Student: The target is a DUF1840 domain-containing protein from Gammaproteobacteria.

Target sequence: MLVTFETQAHANITMFGEVAVTLLKLMGLSGTVPGALLAADVPAALERLRQAVAEQSDVPLDPAREPAAKDTGEERHVSLGHRALPLIKLLEDAAAAGQNVMWDNP

Starting nanobody sequence: EVKLVESGGGLVQPGGSLRLSCAASGFTISDYLSGWYRQTPGKQRDLVADISPNGRTNYGDSVKGRFTISRDNTKNTVYLQMNSLKPEDTAVYYCAAVAVGDGGARYWGQGTQVTVSS

A model of the two together, with the target as the first chain:
Amino acid sequence: MLVTFETQAHANITMFGEVAVTLLKLMGLSGTVPGALLAADVPAALERLRQAVAEQSDVPLDPAREPAAKDTGEERHVSLGHRALPLIKLLEDAAAAGQNVMWDNP
Amino acid sequence: EVKLVESGGGLVQPGGSLRLSCAASGFTISDYLSGWYRQTPGKQRDLVADISPNGRTNYGDSVKGRFTISRDNTKNTVYLQMNSLKPEDTAVYYCAAVAVGDGGARYWGQGTQVTVSS
């Protein structure tokens, strides 16, 4: 299952549904798909996500390191914090522009 | 049965006006983030306007100042007043509603054609 996040303030972001649901829960939501977050609620959800990612970071402090085995995908673990970065940027842009955020299966 | 039914589309000259209606049944439209999208062949649907449960409105850049979204909760209906229509407004217009927060639902209407040409 794929989930796409949409806002007028940023290009769409698509991710695996399991990841999306986990991130939605970290934002303080139930994780249901589809759904929406009104513009007034975006800043609080963004802060919750940032805080949760900081507490659960599995990513090394050296982000430039990319093992060759990651190209196959089988030996690679991409931390949830790393996967959250594109959504964090989308939420930042939505908050700055006062825009709603929506998500749905593509 | 949940349903969104659009009406009010048609052919209009440049500079003209149209009013679209979206009647909801099977759910309370004012609990949803609802509004209008439009699509031309070969393109993705673009947001035209939406209205939140508390009445806050949002518009696509190309329609700001020309279009107005509104909602009549007693009729369970969302409206789009389109003024100063241009040929580039020609599209199929879709009504949509998406649950806020924990709702888990998104509904689409069947679409209504708007054609702006002389």

Tutor: All structures and binding effects here are computed predictions, not laboratory measurements.

Student: Numbering sequentially along each chain, what does Ala99→Val do in the binder's CDR3? The alanine has a backbone-to-backbone hydrogen bond with target Ala36.

Tutor: It is predicted to weaken binding, and the variant has no reliable pose. Valine has the same backbone groups, so its bulk may instead disturb the loop's shape. The starting sequence remains the working design.

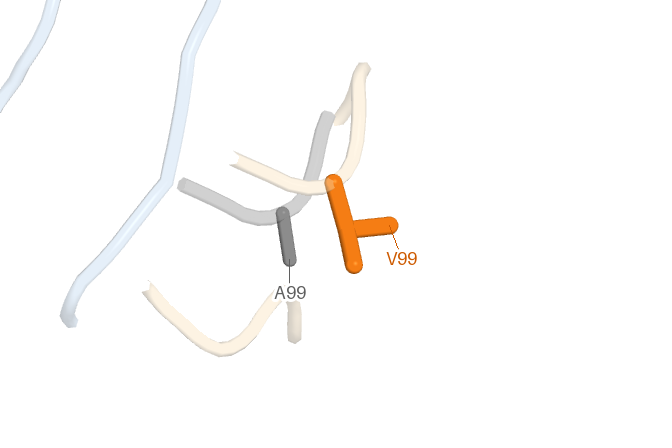
Binder Ala99→Val, with the old side chain gray and the new one orange; target residues, blue in close-ups, are too distant to appear here. Only one of the repeated predictions is pictured each time, with dashes for its possible hydrogen bonds; the text counts only contacts that most of the models share.

Student: In CDR2, binder Pro53 rests against target Leu38. What about Pro53→Tyr?

Tutor: Weaker binding is predicted, with no clear placement on the target. Proline's compact ring may both shape the turn and fit beside Leu38 in a way that a large aromatic cannot.

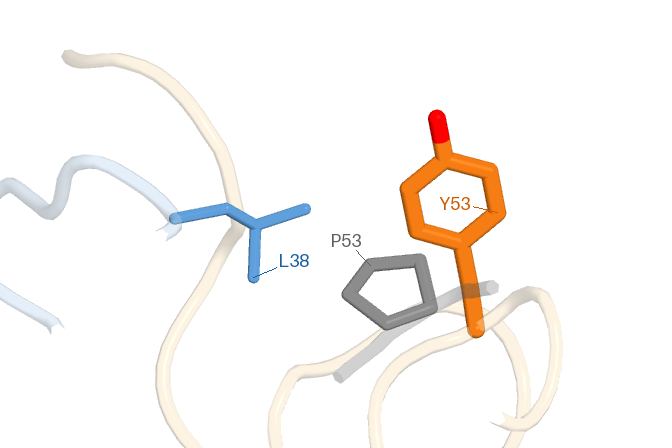
Binder Pro53→Tyr beside target Leu38.

Student: And Val100→Ser/Gly104→Val/Ala105→Phe in CDR3? Val100 contacts target Leu38, Gly104 shares a backbone hydrogen bond with target Pro34, and Ala105 grazes that proline.

Tutor: Together they are predicted to weaken binding. The new contacts are uncertain. Serine could give up nonpolar packing while the larger residues crowd the loop, but this variant cannot separate those effects.

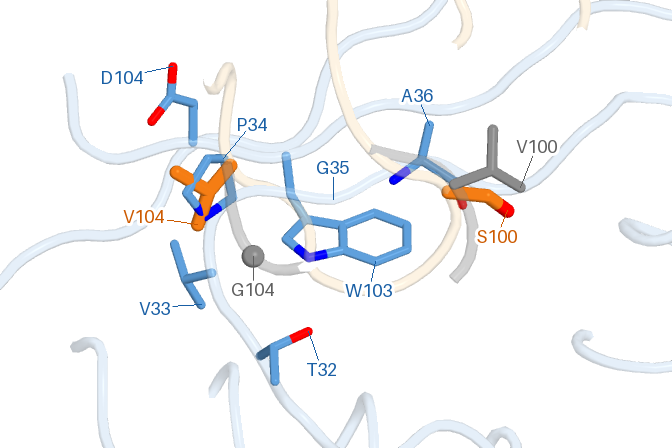
Binder Gly104→Val and Val100→Ser, laid onto the working design's pose near target Thr32 through Ala36, Trp103 and Asp104.

Student: Back at binder Ala99, which pairs with the backbone of target Ala36, how does Ala99→Phe fare?

Tutor: Binding is predicted to weaken, and no dependable arrangement emerges. Like valine, phenylalanine adds hydrophobic bulk where the contact comes from the backbone, so it may strain the loop for no return.

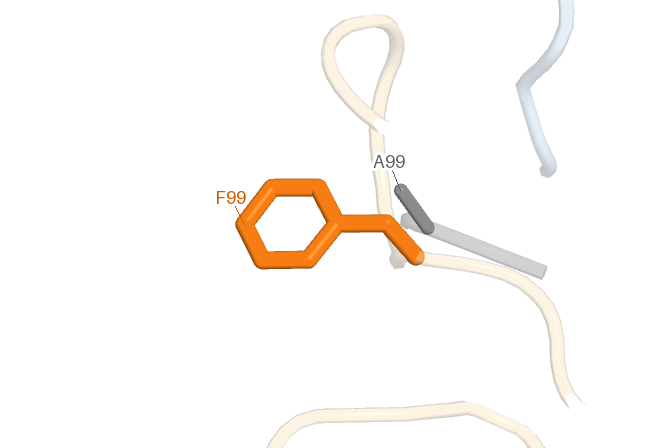
Binder Ala99→Phe, with no target residue near enough to draw.

Student: What happens with Gly104→Val alone, at the binder's backbone bond to target Pro34?

Tutor: That substitution is predicted to weaken binding by itself, leaving the pose unresolved. Glycine can adopt backbone angles that a branched residue resists, and this part of CDR3 may need that freedom.

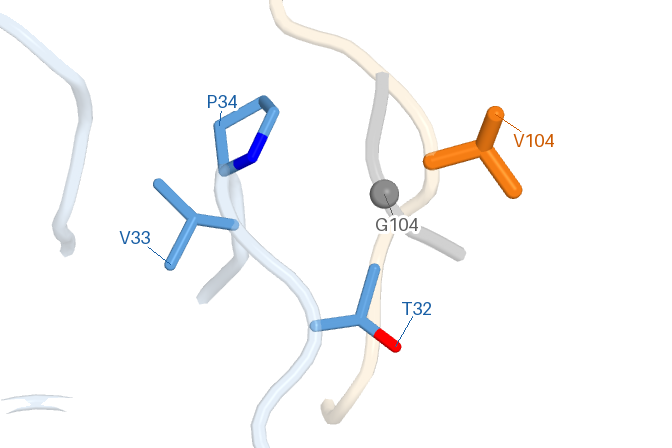
Binder Gly104→Val near target Thr32, Val33 and Pro34.

Student: Consider Leu33→Tyr/Val100→Phe/Gly101→Met. Leu33, in CDR1, sits against target Leu38, Asn100 and Met102. Val100 also meets Leu38, and the Gly101 backbone hydrogen-bonds to target Thr32 and Ala36.

Tutor: This combination is predicted to weaken binding greatly. The binder cannot be placed with confidence. Every substitution adds size, so overfilling a close-fitting surface is plausible, although no single one can be blamed.

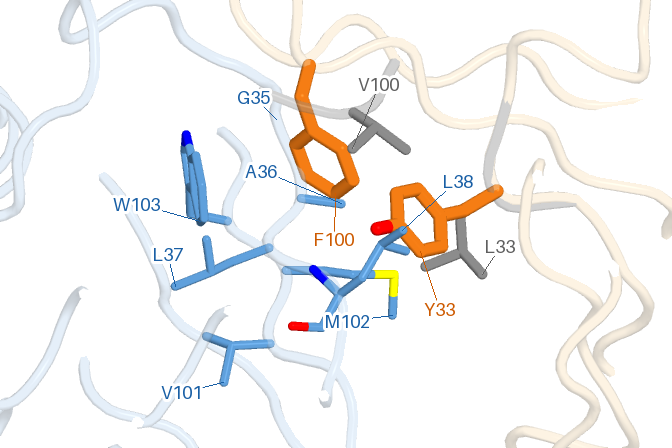
Binder Leu33→Tyr and Val100→Phe, overlaid on the working design's pose beside target Gly35 through Leu38 and Val101 through Trp103.

Student: How about Ala99→Ser/Val100→Met/Ala105→Leu? The original residues respectively bond to the backbone of target Ala36, lean on Leu38 and brush Pro34.

Tutor: The prediction is weaker binding, without a trustworthy pose to explain it. Methionine and leucine are both nonpolar, so keeping that character at positions 100 and 105 is apparently not enough in this combination.

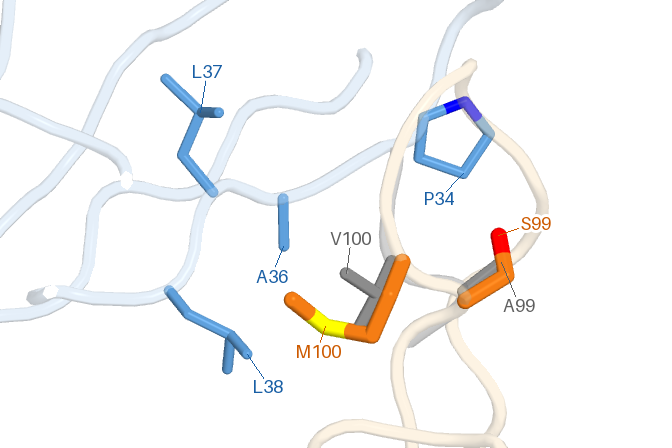
Binder Val100→Met and Ala99→Ser with target Pro34, Ala36, Leu37 and Leu38.

Student: Binder Asp102 lies against target Ser30 and hydrogen-bonds to its side chain and backbone. What does Asp102→Ser do?

Tutor: It is predicted to weaken binding, so the working design is still the starting sequence. Where the serine would sit is unclear. A short, neutral hydroxyl probably cannot replace a carboxylate that accepts hydrogen bonds from this target loop.

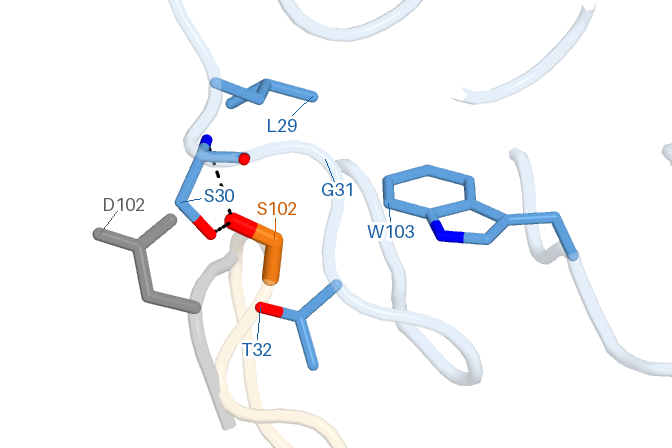
Binder Asp102→Ser near target Leu29 through Thr32 and Trp103.

Student: What about Thr57→Pro/Asn58→Leu/Gly101→Asp? In CDR2, Thr57 has no consistent target contact, while Asn58 hydrogen-bonds to target Gln8 and Gln99. Gly101 bonds through its backbone to target Thr32 and Ala36.

Tutor: This variant is predicted to strengthen binding greatly, and it becomes the working design. Pro57 also lacks a consistent contact, and Leu58 trades the hydrogen bonds for packing against target Gln99. Asp101 keeps the backbone bonds, touches target Leu29 and hydrogen-bonds to the side chain and backbone of target Ser30, which binder Asp102 releases.

A carboxylate at 101 may anchor that target loop better, and proline may stiffen CDR2. Because the substitutions arrive together, the gain belongs to the set.

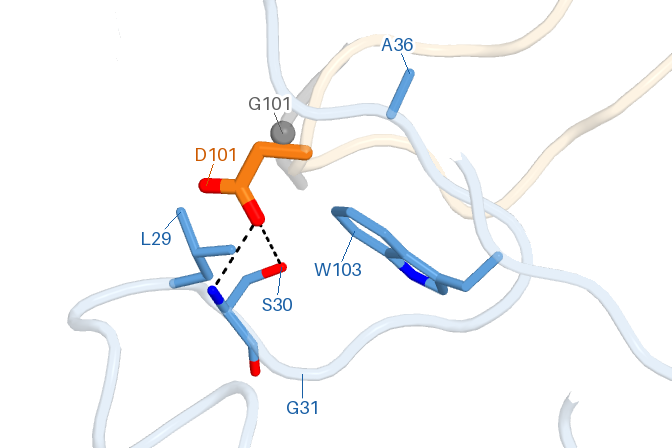
Binder Gly101→Asp among target Leu29, Ser30, Gly31, Ala36 and Trp103.

Student: From there, what follows from Asp50→Ala/Arg56→Leu/Leu58→Pro in CDR2? Asp50 hydrogen-bonds to target Asn100, Arg56 skims target Ala39 and Gly98, and Leu58 contacts target Gln99.

Tutor: Binding is predicted to weaken sharply, and the complex has no well-defined arrangement. Alanine cannot make the aspartate's side-chain bond, and a proline directly after Pro57 could distort the backbone. Losing the arginine may matter too.

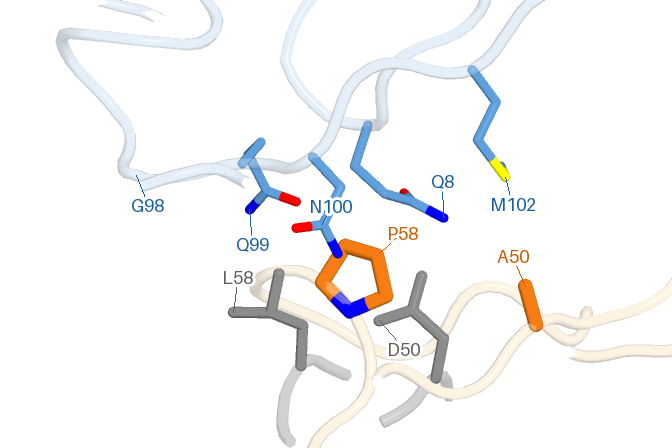
Binder Leu58→Pro and Asp50→Ala with target Gln8, Gly98, Gln99, Asn100 and Met102.

Student: And Leu58→Ser/Gly104→Phe/Ala105→Val? Leu58 meets target Gln99, Gly104 now only brushes target Thr32, Val33 and Pro34, and Ala105 lightly touches Pro34.

Tutor: Much weaker binding is predicted, with no contacts that can be read reliably. The result fits the earlier hint that position 104 prefers glycine, though lost packing at 58 or branching at 105 could contribute.

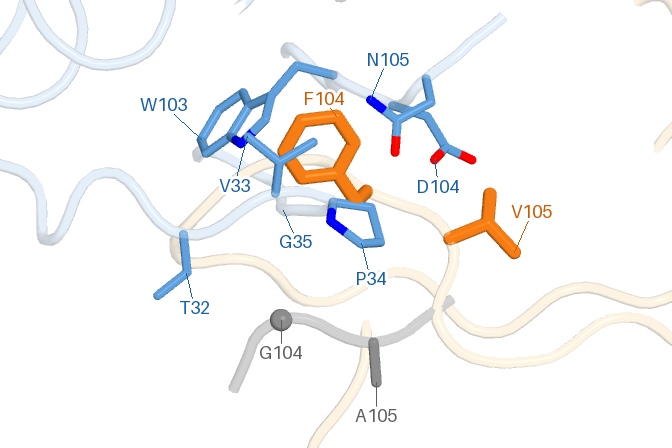
Binder Gly104→Phe and Ala105→Val, superimposed on the working design's pose near target Thr32 through Gly35 and Trp103 through Asn105.

Student: Take Leu33→Arg/Gly104→Asn/Ala105→Leu. Leu33 nestles against target Ala36, Leu38, Asn100 and Met102, while the other two make glancing contact around target Pro34.

Tutor: These substitutions are predicted to weaken binding severely. No convincing pose results. Arginine would bring a charge into a largely nonpolar patch, which is usually costly, but the variant also loses Gly104, so the cause is ambiguous.

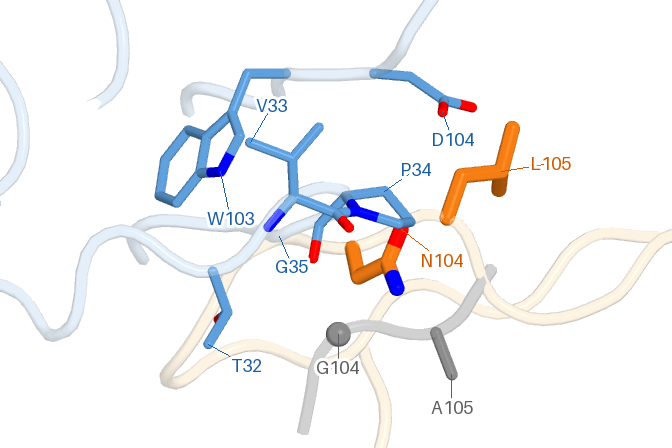
Binder Gly104→Asn and Ala105→Leu, laid onto the working design's pose beside target Thr32 through Gly35, Trp103 and Asp104.

Student: What of Leu33→Asn/Val98→His/Ala105→Val? Leu33 covers that same patch, Val98 in CDR3 presses on target Gly35, Ala36 and Met102, and Ala105 grazes target Pro34.

Tutor: Predicted binding weakens by a large margin, and the binder's position is uncertain. Leu33 and Val98 both cover target Ala36 and Met102, so making them polar may dismantle a shared hydrophobic contact. Neither substitution is seen alone.

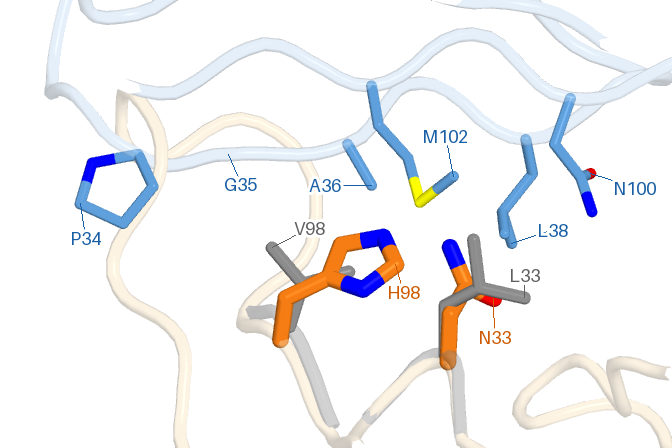
Binder Leu33→Asn and Val98→His, overlaid on the working design's pose with target Gly35, Ala36, Leu38, Asn100 and Met102.

Student: How does Ala99→Gln affect the binder, given the alanine's backbone bond with target Ala36?

Tutor: It is predicted to weaken binding greatly. Yet Gln99 keeps that bond, and binder Asp101 even gains a backbone hydrogen bond to target Ser30, so the contacts do not explain the loss. Taken with valine and phenylalanine, it suggests that larger side chains suit position 99 poorly, whether polar or not.

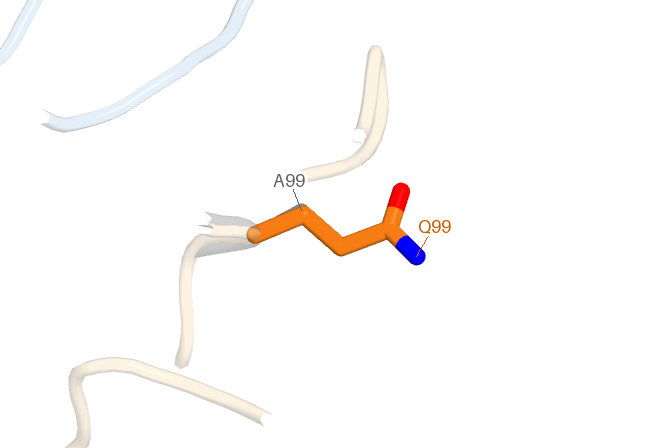
Binder Ala99→Gln, with no target residue close enough to show.

Student: What does Ala105→Phe do alone, where the binder's alanine just reaches target Pro34?

Tutor: Binding is predicted to weaken. Phenylalanine still only grazes Pro34, although binder Arg106 gains packing against target Asp104. These contacts give no clear cause; the ring may simply add nonpolar surface with nowhere to bury it.

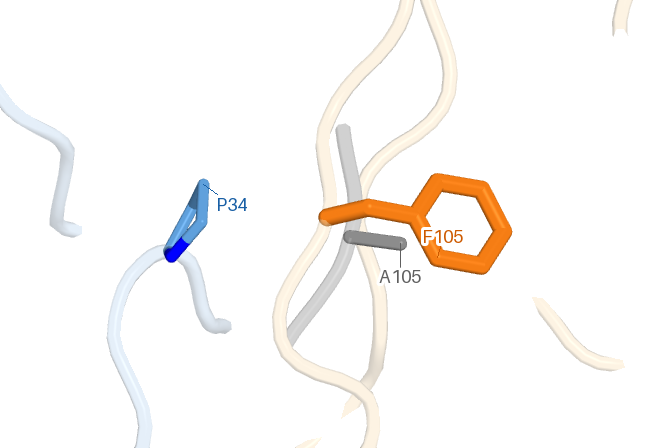
Binder Ala105→Phe beside target Pro34.

Student: In CDR2, binder Ser52 lies against target Leu38. What about Ser52→Asp?

Tutor: This substitution is predicted to strengthen binding, and it joins the working design. Asp52 still rests against Leu38 with no new hydrogen bond or salt bridge to the target, so the contacts leave the gain unexplained. Aspartate often stabilizes turns and might steady CDR2, but that is conjecture.

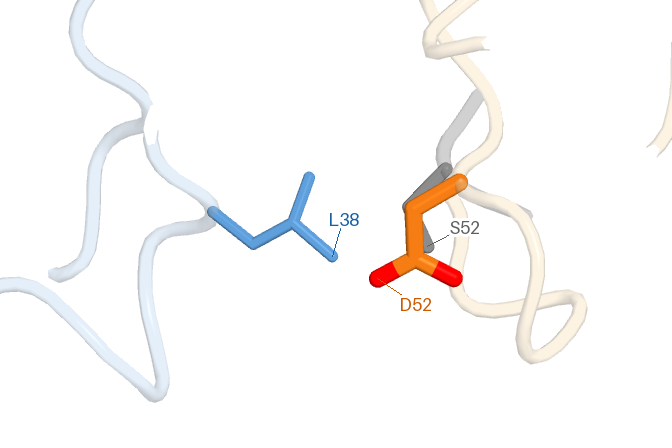
Binder Ser52→Asp beside target Leu38.

Student: Which design comes out best overall?

Tutor: The one carrying Ser52→Asp/Thr57→Pro/Asn58→Leu/Gly101→Asp. It is predicted to bind far more strongly than the starting nanobody, and its interface is modelled with confidence.

Its sequence: EVKLVESGGGLVQPGGSLRLSCAASGFTISDYLSGWYRQTPGKQRDLVADIDPNGRPLYGDSVKGRFTISRDNTKNTVYLQMNSLKPEDTAVYYCAAVAVDDGGARYWGQGTQVTVSS

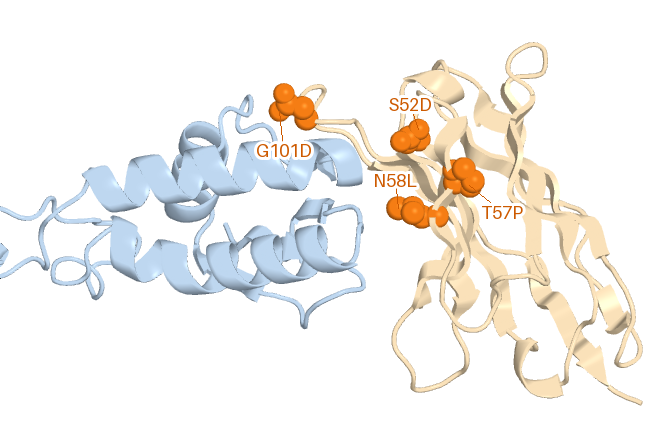
The whole final complex, with the target pale blue, the binder pale orange and side chains that differ from the start as orange spheres.

Student: So what does this target want from a binder?

Tutor: The predictions favor compact nonpolar side chains over target Ala36, Leu38 and Met102, supplied by binder Leu33, Pro53, Val98 and Val100. Beside them, the backbones of binder residues 99 and 101 pair with target Ala36, while framework Leu47 rests against target Gln8.

Polar contacts surround that center. Binder Asp101 engages target Ser30, binder Asp50 bonds to target Asn100, and binder Arg106 forms salt bridges with target Glu6 and Asp104. Aspartate at 52 is favored as a single substitution, whereas Pro57, Leu58 and Asp101 are supported only as a group.

The predictions also favor keeping the binder's Ala99, Gly104 and Ala105 small and retaining Pro53, as well as Asp102, at least in the starting design. On the less direct evidence of combined substitutions, they argue against polar or bulky replacements at binder positions 33, 98 and 100.